The target is a cytosolic fatty-acid binding protein domain from Gelechioidea: MSYLGKEYHLESQENFEAFLDTFGPDAPEAFKKAMLNQKAFLKLVKNGDSYTLYTNSVDNTTKELTFKSGVEFDEQLRGNACKTTITVDGNVVTQVQKFDNGVVMTIKREFTDNQLVATITMSQWDGVAKRIYKA

The starting design is a 90-residue minibinder: SLVDEKDAQRVLSGVMEMFNLASAGKLPKMSKEELEFYIRRADELMEQLEEMIEIEGGKGDLAEKLGHFVELAQDLKNRHEAELERKRAQ

Co-folded model of the target and the binder:
């Protein structure tokens, strides 16, 4: 698959501030500014039956998530634990994060040779956010 | 960029560590001594962030991010101070 191992860099985003607003007091204005102005990148690497998702965090460190397609694992998001499943189906990579409070976040990533479209939805939120990356 | 990348990462991560504790609901469970420690930590982080902004000349992507983190550290300090005041009034 031609998208594996490529670096994708955030070019634009849609409705992402409204998504961050759903965090309520856990997303103060200063945090939202940092997230909205992040120069985000993403790379997905396959090694045998495992994948590693490389992303950068707002503190300029690189996050590495190693997983097998469809196999649930434990993840921390801003100090909050969740159960995460990432499924690789051709050029579509879907991440589902289930939090203890019943909230479910879904990030659907659609890859092409030159573009990545990440679509973010969340249970109990009726909006859709998008982040568009270029290779 | 004139600021060392690893120095910036360390300071930014220090702020995020405090943010993550607050986001996870840990402030009410902190002792007065822990709250006092994090209040001082926030001041130290803000001083380091402000120094790095000055080194960058106050312009560019890194300086802008550092500025957002000064605001975040100030917000975190205020939240820890409010919790400390609440505990002292008990």
């Amino acid at each position: 698959m031609s998208y594996l191992g490529k670096e994708y860099h955030l070019e634009s985003q849609e409705n992402f501030e409204a998504f961050l607003d759903t965090f309520g007091p856990d997303a103060p204005e200063a945090f939202k500014k940092a997230m909205l102005n992040q120069k985000a990148f993403l790379k997905l690497v396959k090694n045998g039956d495992s994948y590693t998702l490389y992303t950068n965090s707002v503190d300029n460190t690189t996050k590495e998530l190693t997983f097998k397609s469809g196999v649930e694992f434990d993840e921390q998001l801003r100090g909050n634990a969740c159960k995460t499943t990432i499924t690789v189906d051709g050029n579509v990579v879907t991440q589902v994060q289930k939090f203890d409070n019943g909230v479910v976040m879904t990030i659907k990533r659609e890859f092409t040779d030159n573009q990545l479209v990440a679509t973010i939805t969340m249970s109990q939120w009726d909006g859709v956010a998008k982040r568009i990356y270029k290779a | 960029s004139l600021v060392d990348e690893k120095d910036a990462q360390r300071v930014l991560s220090g702020v995020m560590e405090m943010f993550n504790l607050a986001s996870a609901g840990k402030l009410p469970k902190m002792s007065k001594e822990e709250l006092e420690f994090y209040i001082r930590r926030a001041d130290e982080l803000m001083e380091q962030l402000e120094e790095m902004i000055e080194i960058e000349g106050g312009k560019g992507d890194l300086a802008e991010k550092l500025g957002h983190f000064v605001e975040l550290a100030q917000d975190l300090k205020n939240r820890h101070e409010a919790e400390l005041e609440r505990k002292r009034a008990q």

The site spans the target's helical residues A30, F31, K33, A34 and N37, the loop residues on either side (D26 to P28, Q38 and K39), and two loop-and-strand segments, V58 to T61 and R78 to N80. The binder meets it with helices 1 and 3. Every structure and every effect on binding described here comes from computation, with nothing measured.

What does K65Y, in the binder's helix 3, do to the starting design? It ranks better. The lysine hydrogen-bonds to the target's N60 and V58 backbone. Tyrosine gives up the bond to N60, keeps the one to V58, and lays its ring against target A34, N37 and Q38, so the gain probably comes from combining a polar tip with a broad surface. Elsewhere, binder M16 reaches target F31 and binder D61 forms a salt bridge with target K39, while binder H68 loses a hydrogen bond to target N37. This design becomes the current lead.

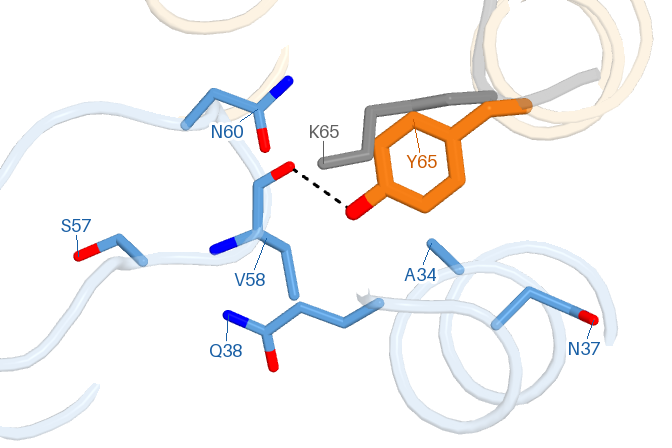
K65Y beside target A34, N37, Q38, S57, V58 and N60, with the old side chain gray, the new one orange and the target's residues blue. Each close-up shows one of several predicted models, with close polar atoms joined by dashes; only those that persist from model to model count as bonds in the text.

How does the current lead respond to F69W/E71W, both in helix 3? It ranks far worse. Binder F69 rests against target A34 and V58, and binder E71 forms a salt bridge with target K33. With the two tryptophans, the binder can no longer be placed reliably. Crowding at 69 and loss of the charge pair are both plausible causes, but this round cannot separate them.

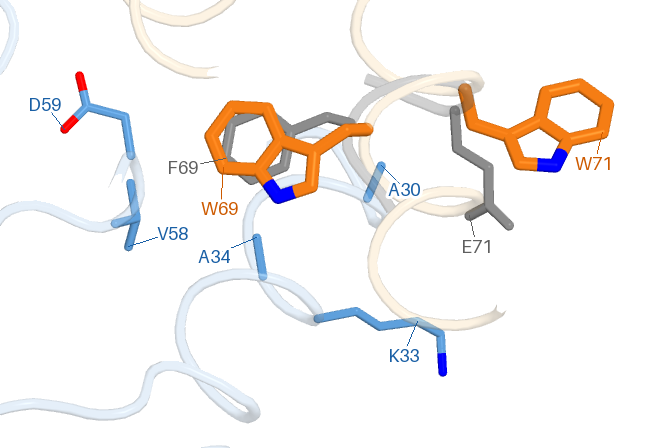
F69W/E71W with target A30, K33, A34, V58 and D59.

What follows from Q9S in helix 1? The replacement is computed to be unfavorable. Glutamine lies along target N60 and T61 and hydrogen-bonds to the N60 backbone, whereas serine only bonds to the backbone of target D59. Binder S23 also loses its bond to target R78, though binder H68 and R79 pick up target N37 and P28. Serine seems too short to cover the strand.

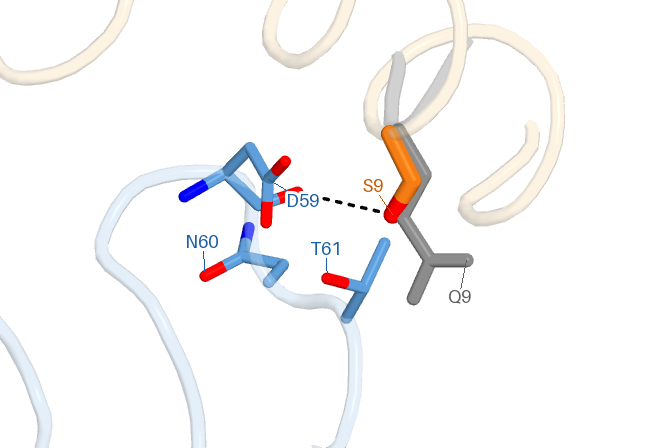
Q9S with target D59, N60 and T61.

Where does L12Y/A24H, a pair in helix 1, leave the design? It ranks far worse. Binder L12 sits against target D59, and binder A24 against target G79. The tyrosine finds no lasting partner, and the histidine only grazes target R78. Binder Q9, S13 and N20 also lose their packing with target N60, D59 and R78, respectively. One or both rings may keep the helix from seating closely.

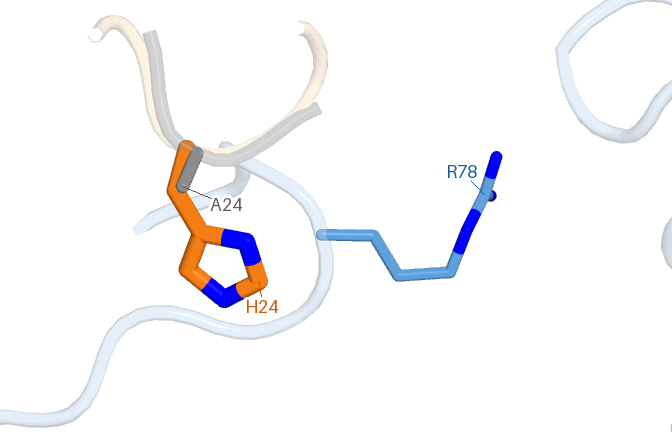
A24H near target R78, with the old binder laid onto the new pose.

What is the effect of L72W in helix 3? It is predicted to be damaging. Leucine touches target A30, and tryptophan spreads further, over F31, A34 and V58 as well. Binder Y65 and H68 gain some packing too. However, binder M16 loses target F31, and binder S23 loses its hydrogen bonds to target R78 and N80. The large ring appears to win its contacts at the expense of helix 1.

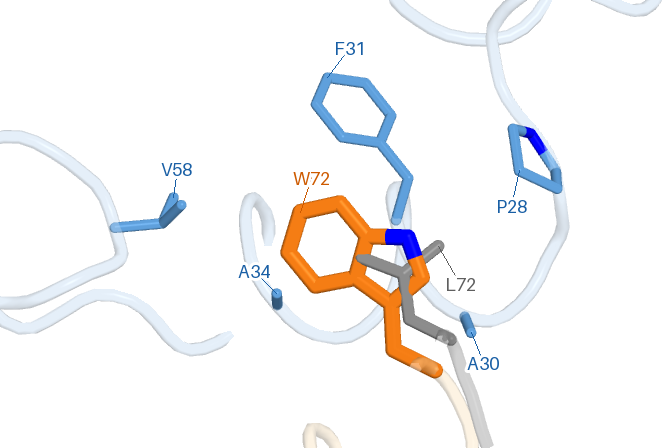
L72W with target P28, A30, F31, A34 and V58.

And H68Y, a turn earlier in the same helix? This replacement is computed to be favorable. Histidine lies against target K33 and A34, and tyrosine keeps both while extending to N37. A larger aromatic face probably covers more of the target helix, including the nonpolar stem of its lysine. The current lead now carries K65Y/H68Y.

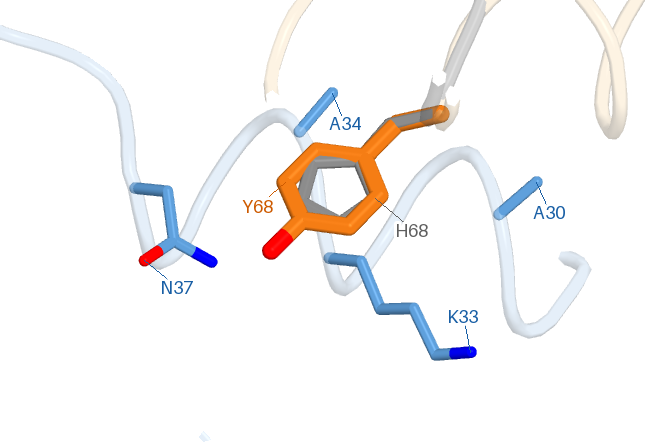
H68Y with target A30, K33, A34 and N37.

How does A22W/S23N fare in helix 1? The pair is predicted to be advantageous. Binder A22 has no regular partner, while tryptophan reaches target D26, A27 and P28. At binder position 23, asparagine keeps serine's hydrogen bond to the target R78 backbone but drops the one to N80. Binder Q9 and L72 add contacts with target T61 and P28, and binder R79 bonds to the target D26 backbone. Covering the proline loop is an appealing explanation, but neither replacement is tested alone. Both join the current lead.

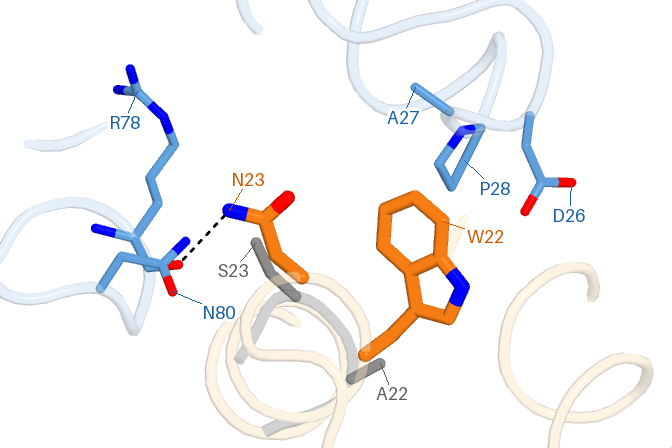
A22W/S23N with target D26, A27, P28, R78 and N80.

What comes of D61E in helix 3? It is predicted to be tolerated, with the ranking about unchanged. Aspartate both nestles against target K39 and forms a salt bridge with it, and the longer glutamate retains only the bridge. Either acid can evidently reach this flexible lysine. The current lead keeps D61.

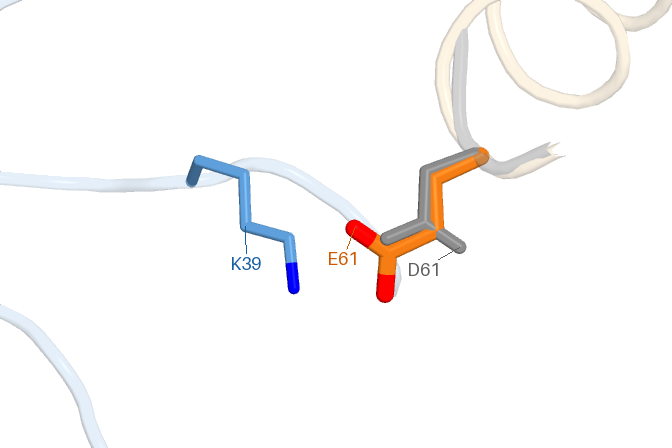
D61E with target K39.

How does the binder take F69L, also in helix 3? It ranks far worse. Phenylalanine spans target A34 and V58, but leucine scarcely reaches A34, and the binder shifts on the target. Binder Q9 leaves target N60 and T61 for N56, and binder F19 picks up target F23. Since leucine is also nonpolar, the size and flat shape of the phenyl ring seem to be what hold the pose.

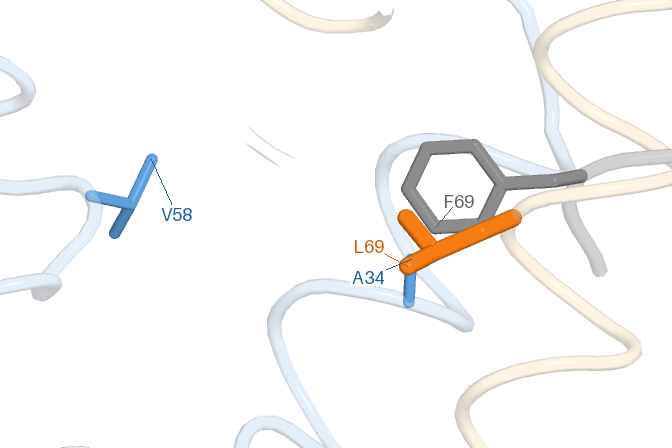
F69L with target A34 and V58.

What happens with F19A in helix 1? The replacement is computed to be unfavorable. Binder F19 sits among target P28, F31 and R78, and alanine keeps steady contact with none of them. Proline, an aromatic ring and an arginine side chain are all natural partners for phenylalanine, and removing it probably leaves a gap between them.

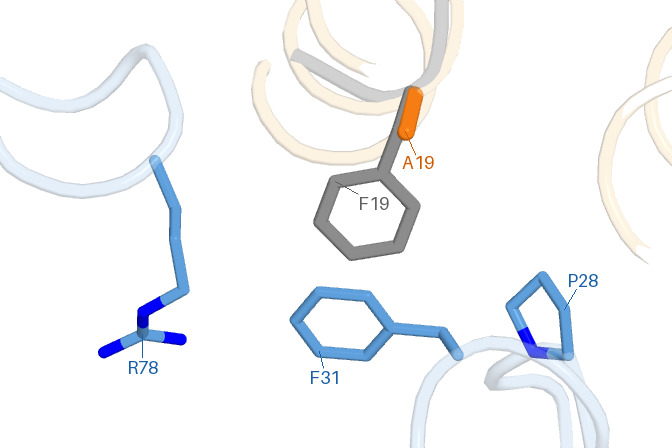
F19A with target P28, F31 and R78.

What about L12Q/D75S, with one replacement in each contacting helix? The pair ranks about level with the current lead and is not kept. Glutamine lies against target D59 as leucine does, while serine only brushes target P28, which the aspartate contacts more fully. Binder Y65 adds a hydrogen bond to the target A34 backbone. Neither original side chain looks essential, although opposing effects could cancel.

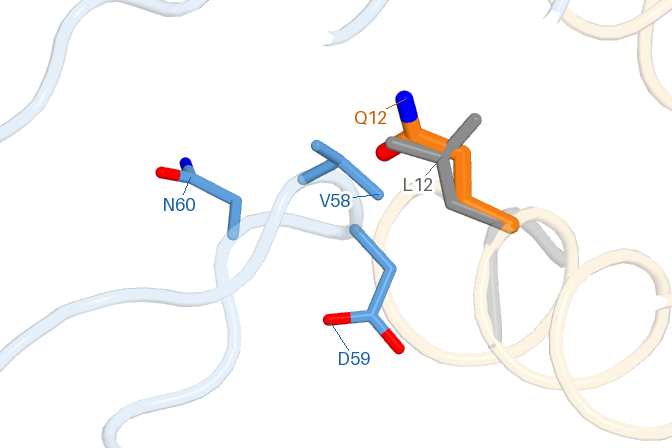
L12Q with target V58, D59 and N60.

Where does Y68K, in helix 3, rank? It ranks worse. Lysine still reaches target K33 and N37 but loses the tyrosine's contact with A34. A thin, flexible chain probably covers this surface less well than a ring, and it also brings a positive charge close to target K33. That reading fits tyrosine's earlier advantage over the smaller histidine.

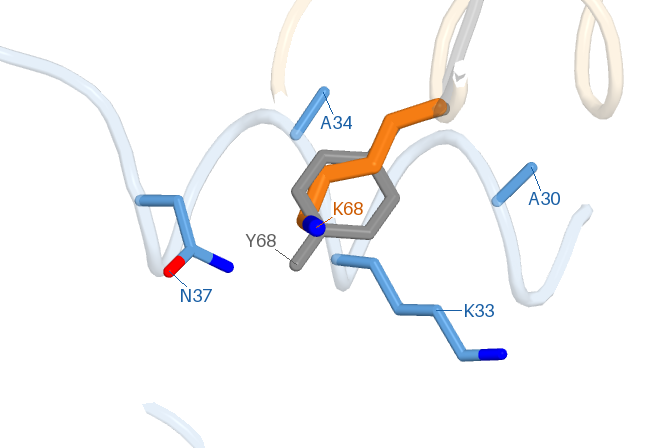
Y68K with target A30, K33, A34 and N37.

What does N20F do in helix 1? It is predicted to be damaging. Asparagine fits against target R78 and G79, while phenylalanine touches only R78. Binder F19 also loses target R78, and binder A24 loses target G79. The ring likely holds this part of the helix away from a loop that a compact side chain can approach closely.

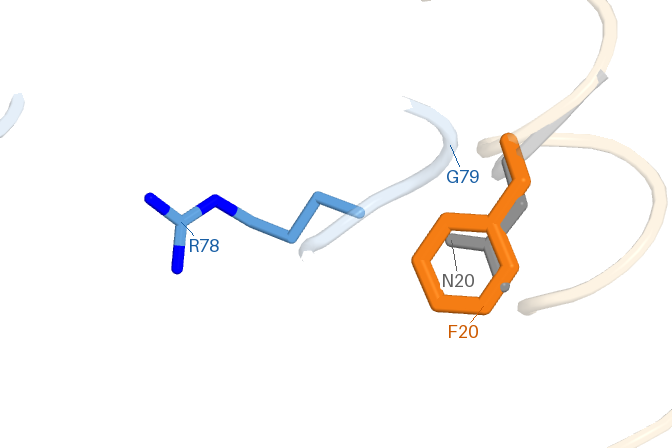
N20F with target R78 and G79.

How do the helix 1 replacements L12K/F19V perform together? They rank far worse. Lysine preserves leucine's contact with target D59, but valine retains only target F31, losing P28 and R78. Binder Q9 loses its bond to the target N60 backbone and binder D61 its packing with target K39, although binder Y65 gains a bond to target A34. The F19A result makes the missing ring a likely contributor, but the lysine's share is unknown.

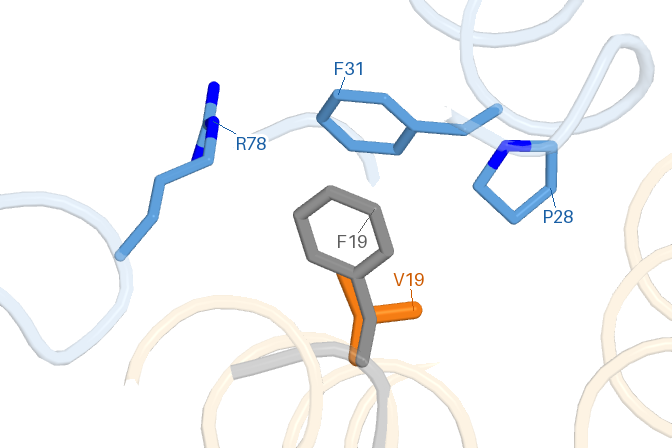
F19V with target P28, F31 and R78.

What does L12R do by itself? It is predicted to be tolerated, ranking about the same. Arginine keeps the contact with target D59 and adds a hydrogen bond to its backbone. Binder E5 and Y65 also gain bonds, to target N60 and A34. These additions bring no clear benefit, and the contacts do not show why. Positive charge at 12 is apparently acceptable, but L12 stays.

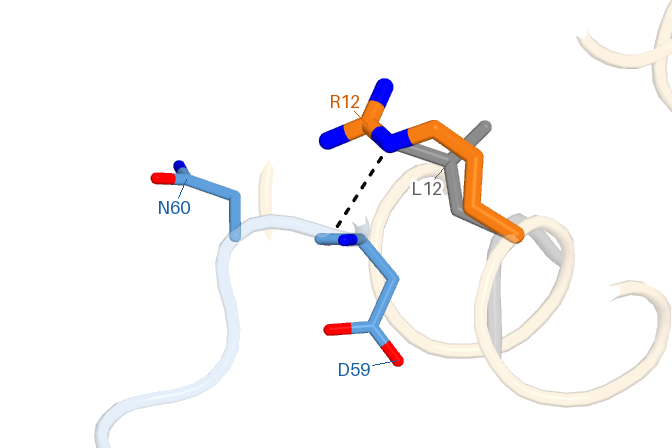
L12R with target D59 and N60.

How does D61L, in helix 3, compare with the current lead? It is computed to be about neutral. Leucine cannot form the aspartate's salt bridge and makes only glancing contact with target K39. Together with D61E, this suggests that the charge pair contributes little, perhaps because water competes for both partners. The replacement is not carried forward.

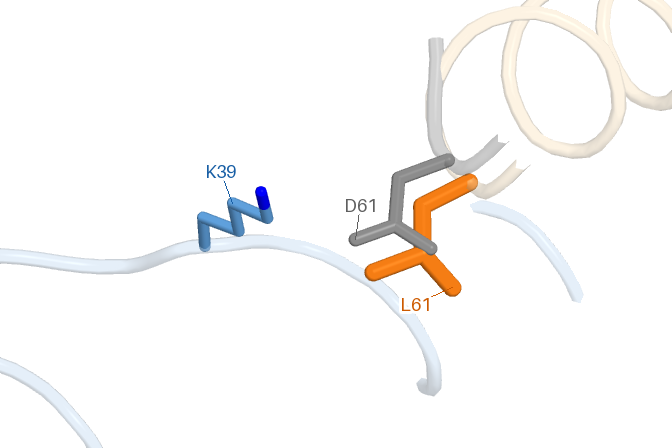
D61L with target K39.

What is the result of Q9L in helix 1? The ranking hardly moves, and Q9 stays. Leucine loses glutamine's hydrogen bond to the target N60 backbone but still lies against N60 and T61, while binder Y65 gains a bond to target A34. Serine, which makes a hydrogen bond but lacks this packing, ranks worse, so covering the strand appears to matter more than bonding to it.

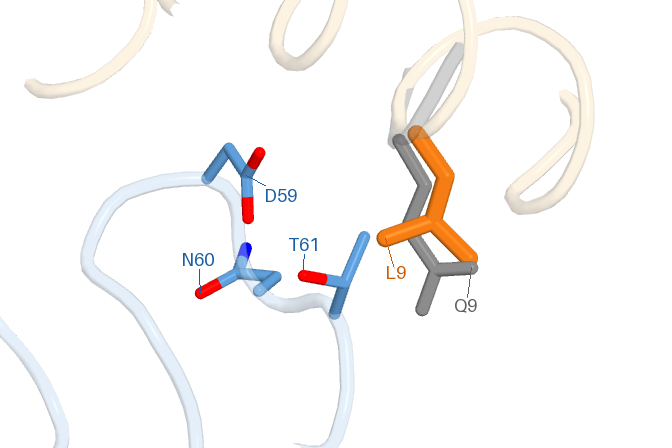
Q9L with target D59, N60 and T61.

The best design overall carries A22W/S23N/K65Y/H68Y. It ranks far better than the start, and its interface is predicted with confidence: SLVDEKDAQRVLSGVMEMFNLWNAGKLPKMSKEELEFYIRRADELMEQLEEMIEIEGGKGDLAEYLGYFVELAQDLKNRHEAELERKRAQ

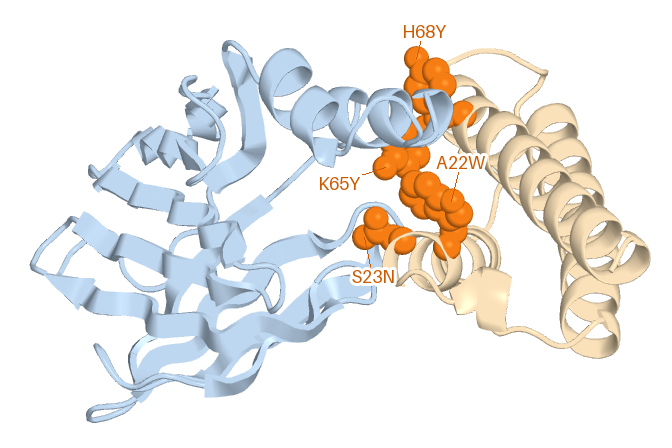
The whole final complex, with the target pale blue, the binder pale orange and the side chains that differ from the start as orange spheres.

For this target, the predictions favor aromatic side chains fitted to particular surfaces. On binder helix 3, these are tyrosine at 65, covering target A34, N37 and Q38 while bonding to the V58 backbone, tyrosine at 68 along target K33, A34 and N37, and phenylalanine at 69 across target A34 and V58. On helix 1, they favor phenylalanine at 19 among target P28, F31 and R78, along with the pairing of W22 on the target's D26 to P28 loop and N23 at its R78 backbone.

Binder position 9 appears to need enough length to cover target N60 and T61, whether polar or not. Position 20 does better with compact asparagine than with phenylalanine, and 72 with leucine than with tryptophan. Positions 12 and 61 allow more freedom, and an extra hydrogen bond or salt bridge there makes little predicted difference.

The predictions argue against shrinking binder residues 9, 19 or 69, placing lysine at 68, adding bulky rings at 20 or 72, and using the pairs F69W/E71W or L12Y/A24H. They favor added surface where it leaves both helices seated on the target.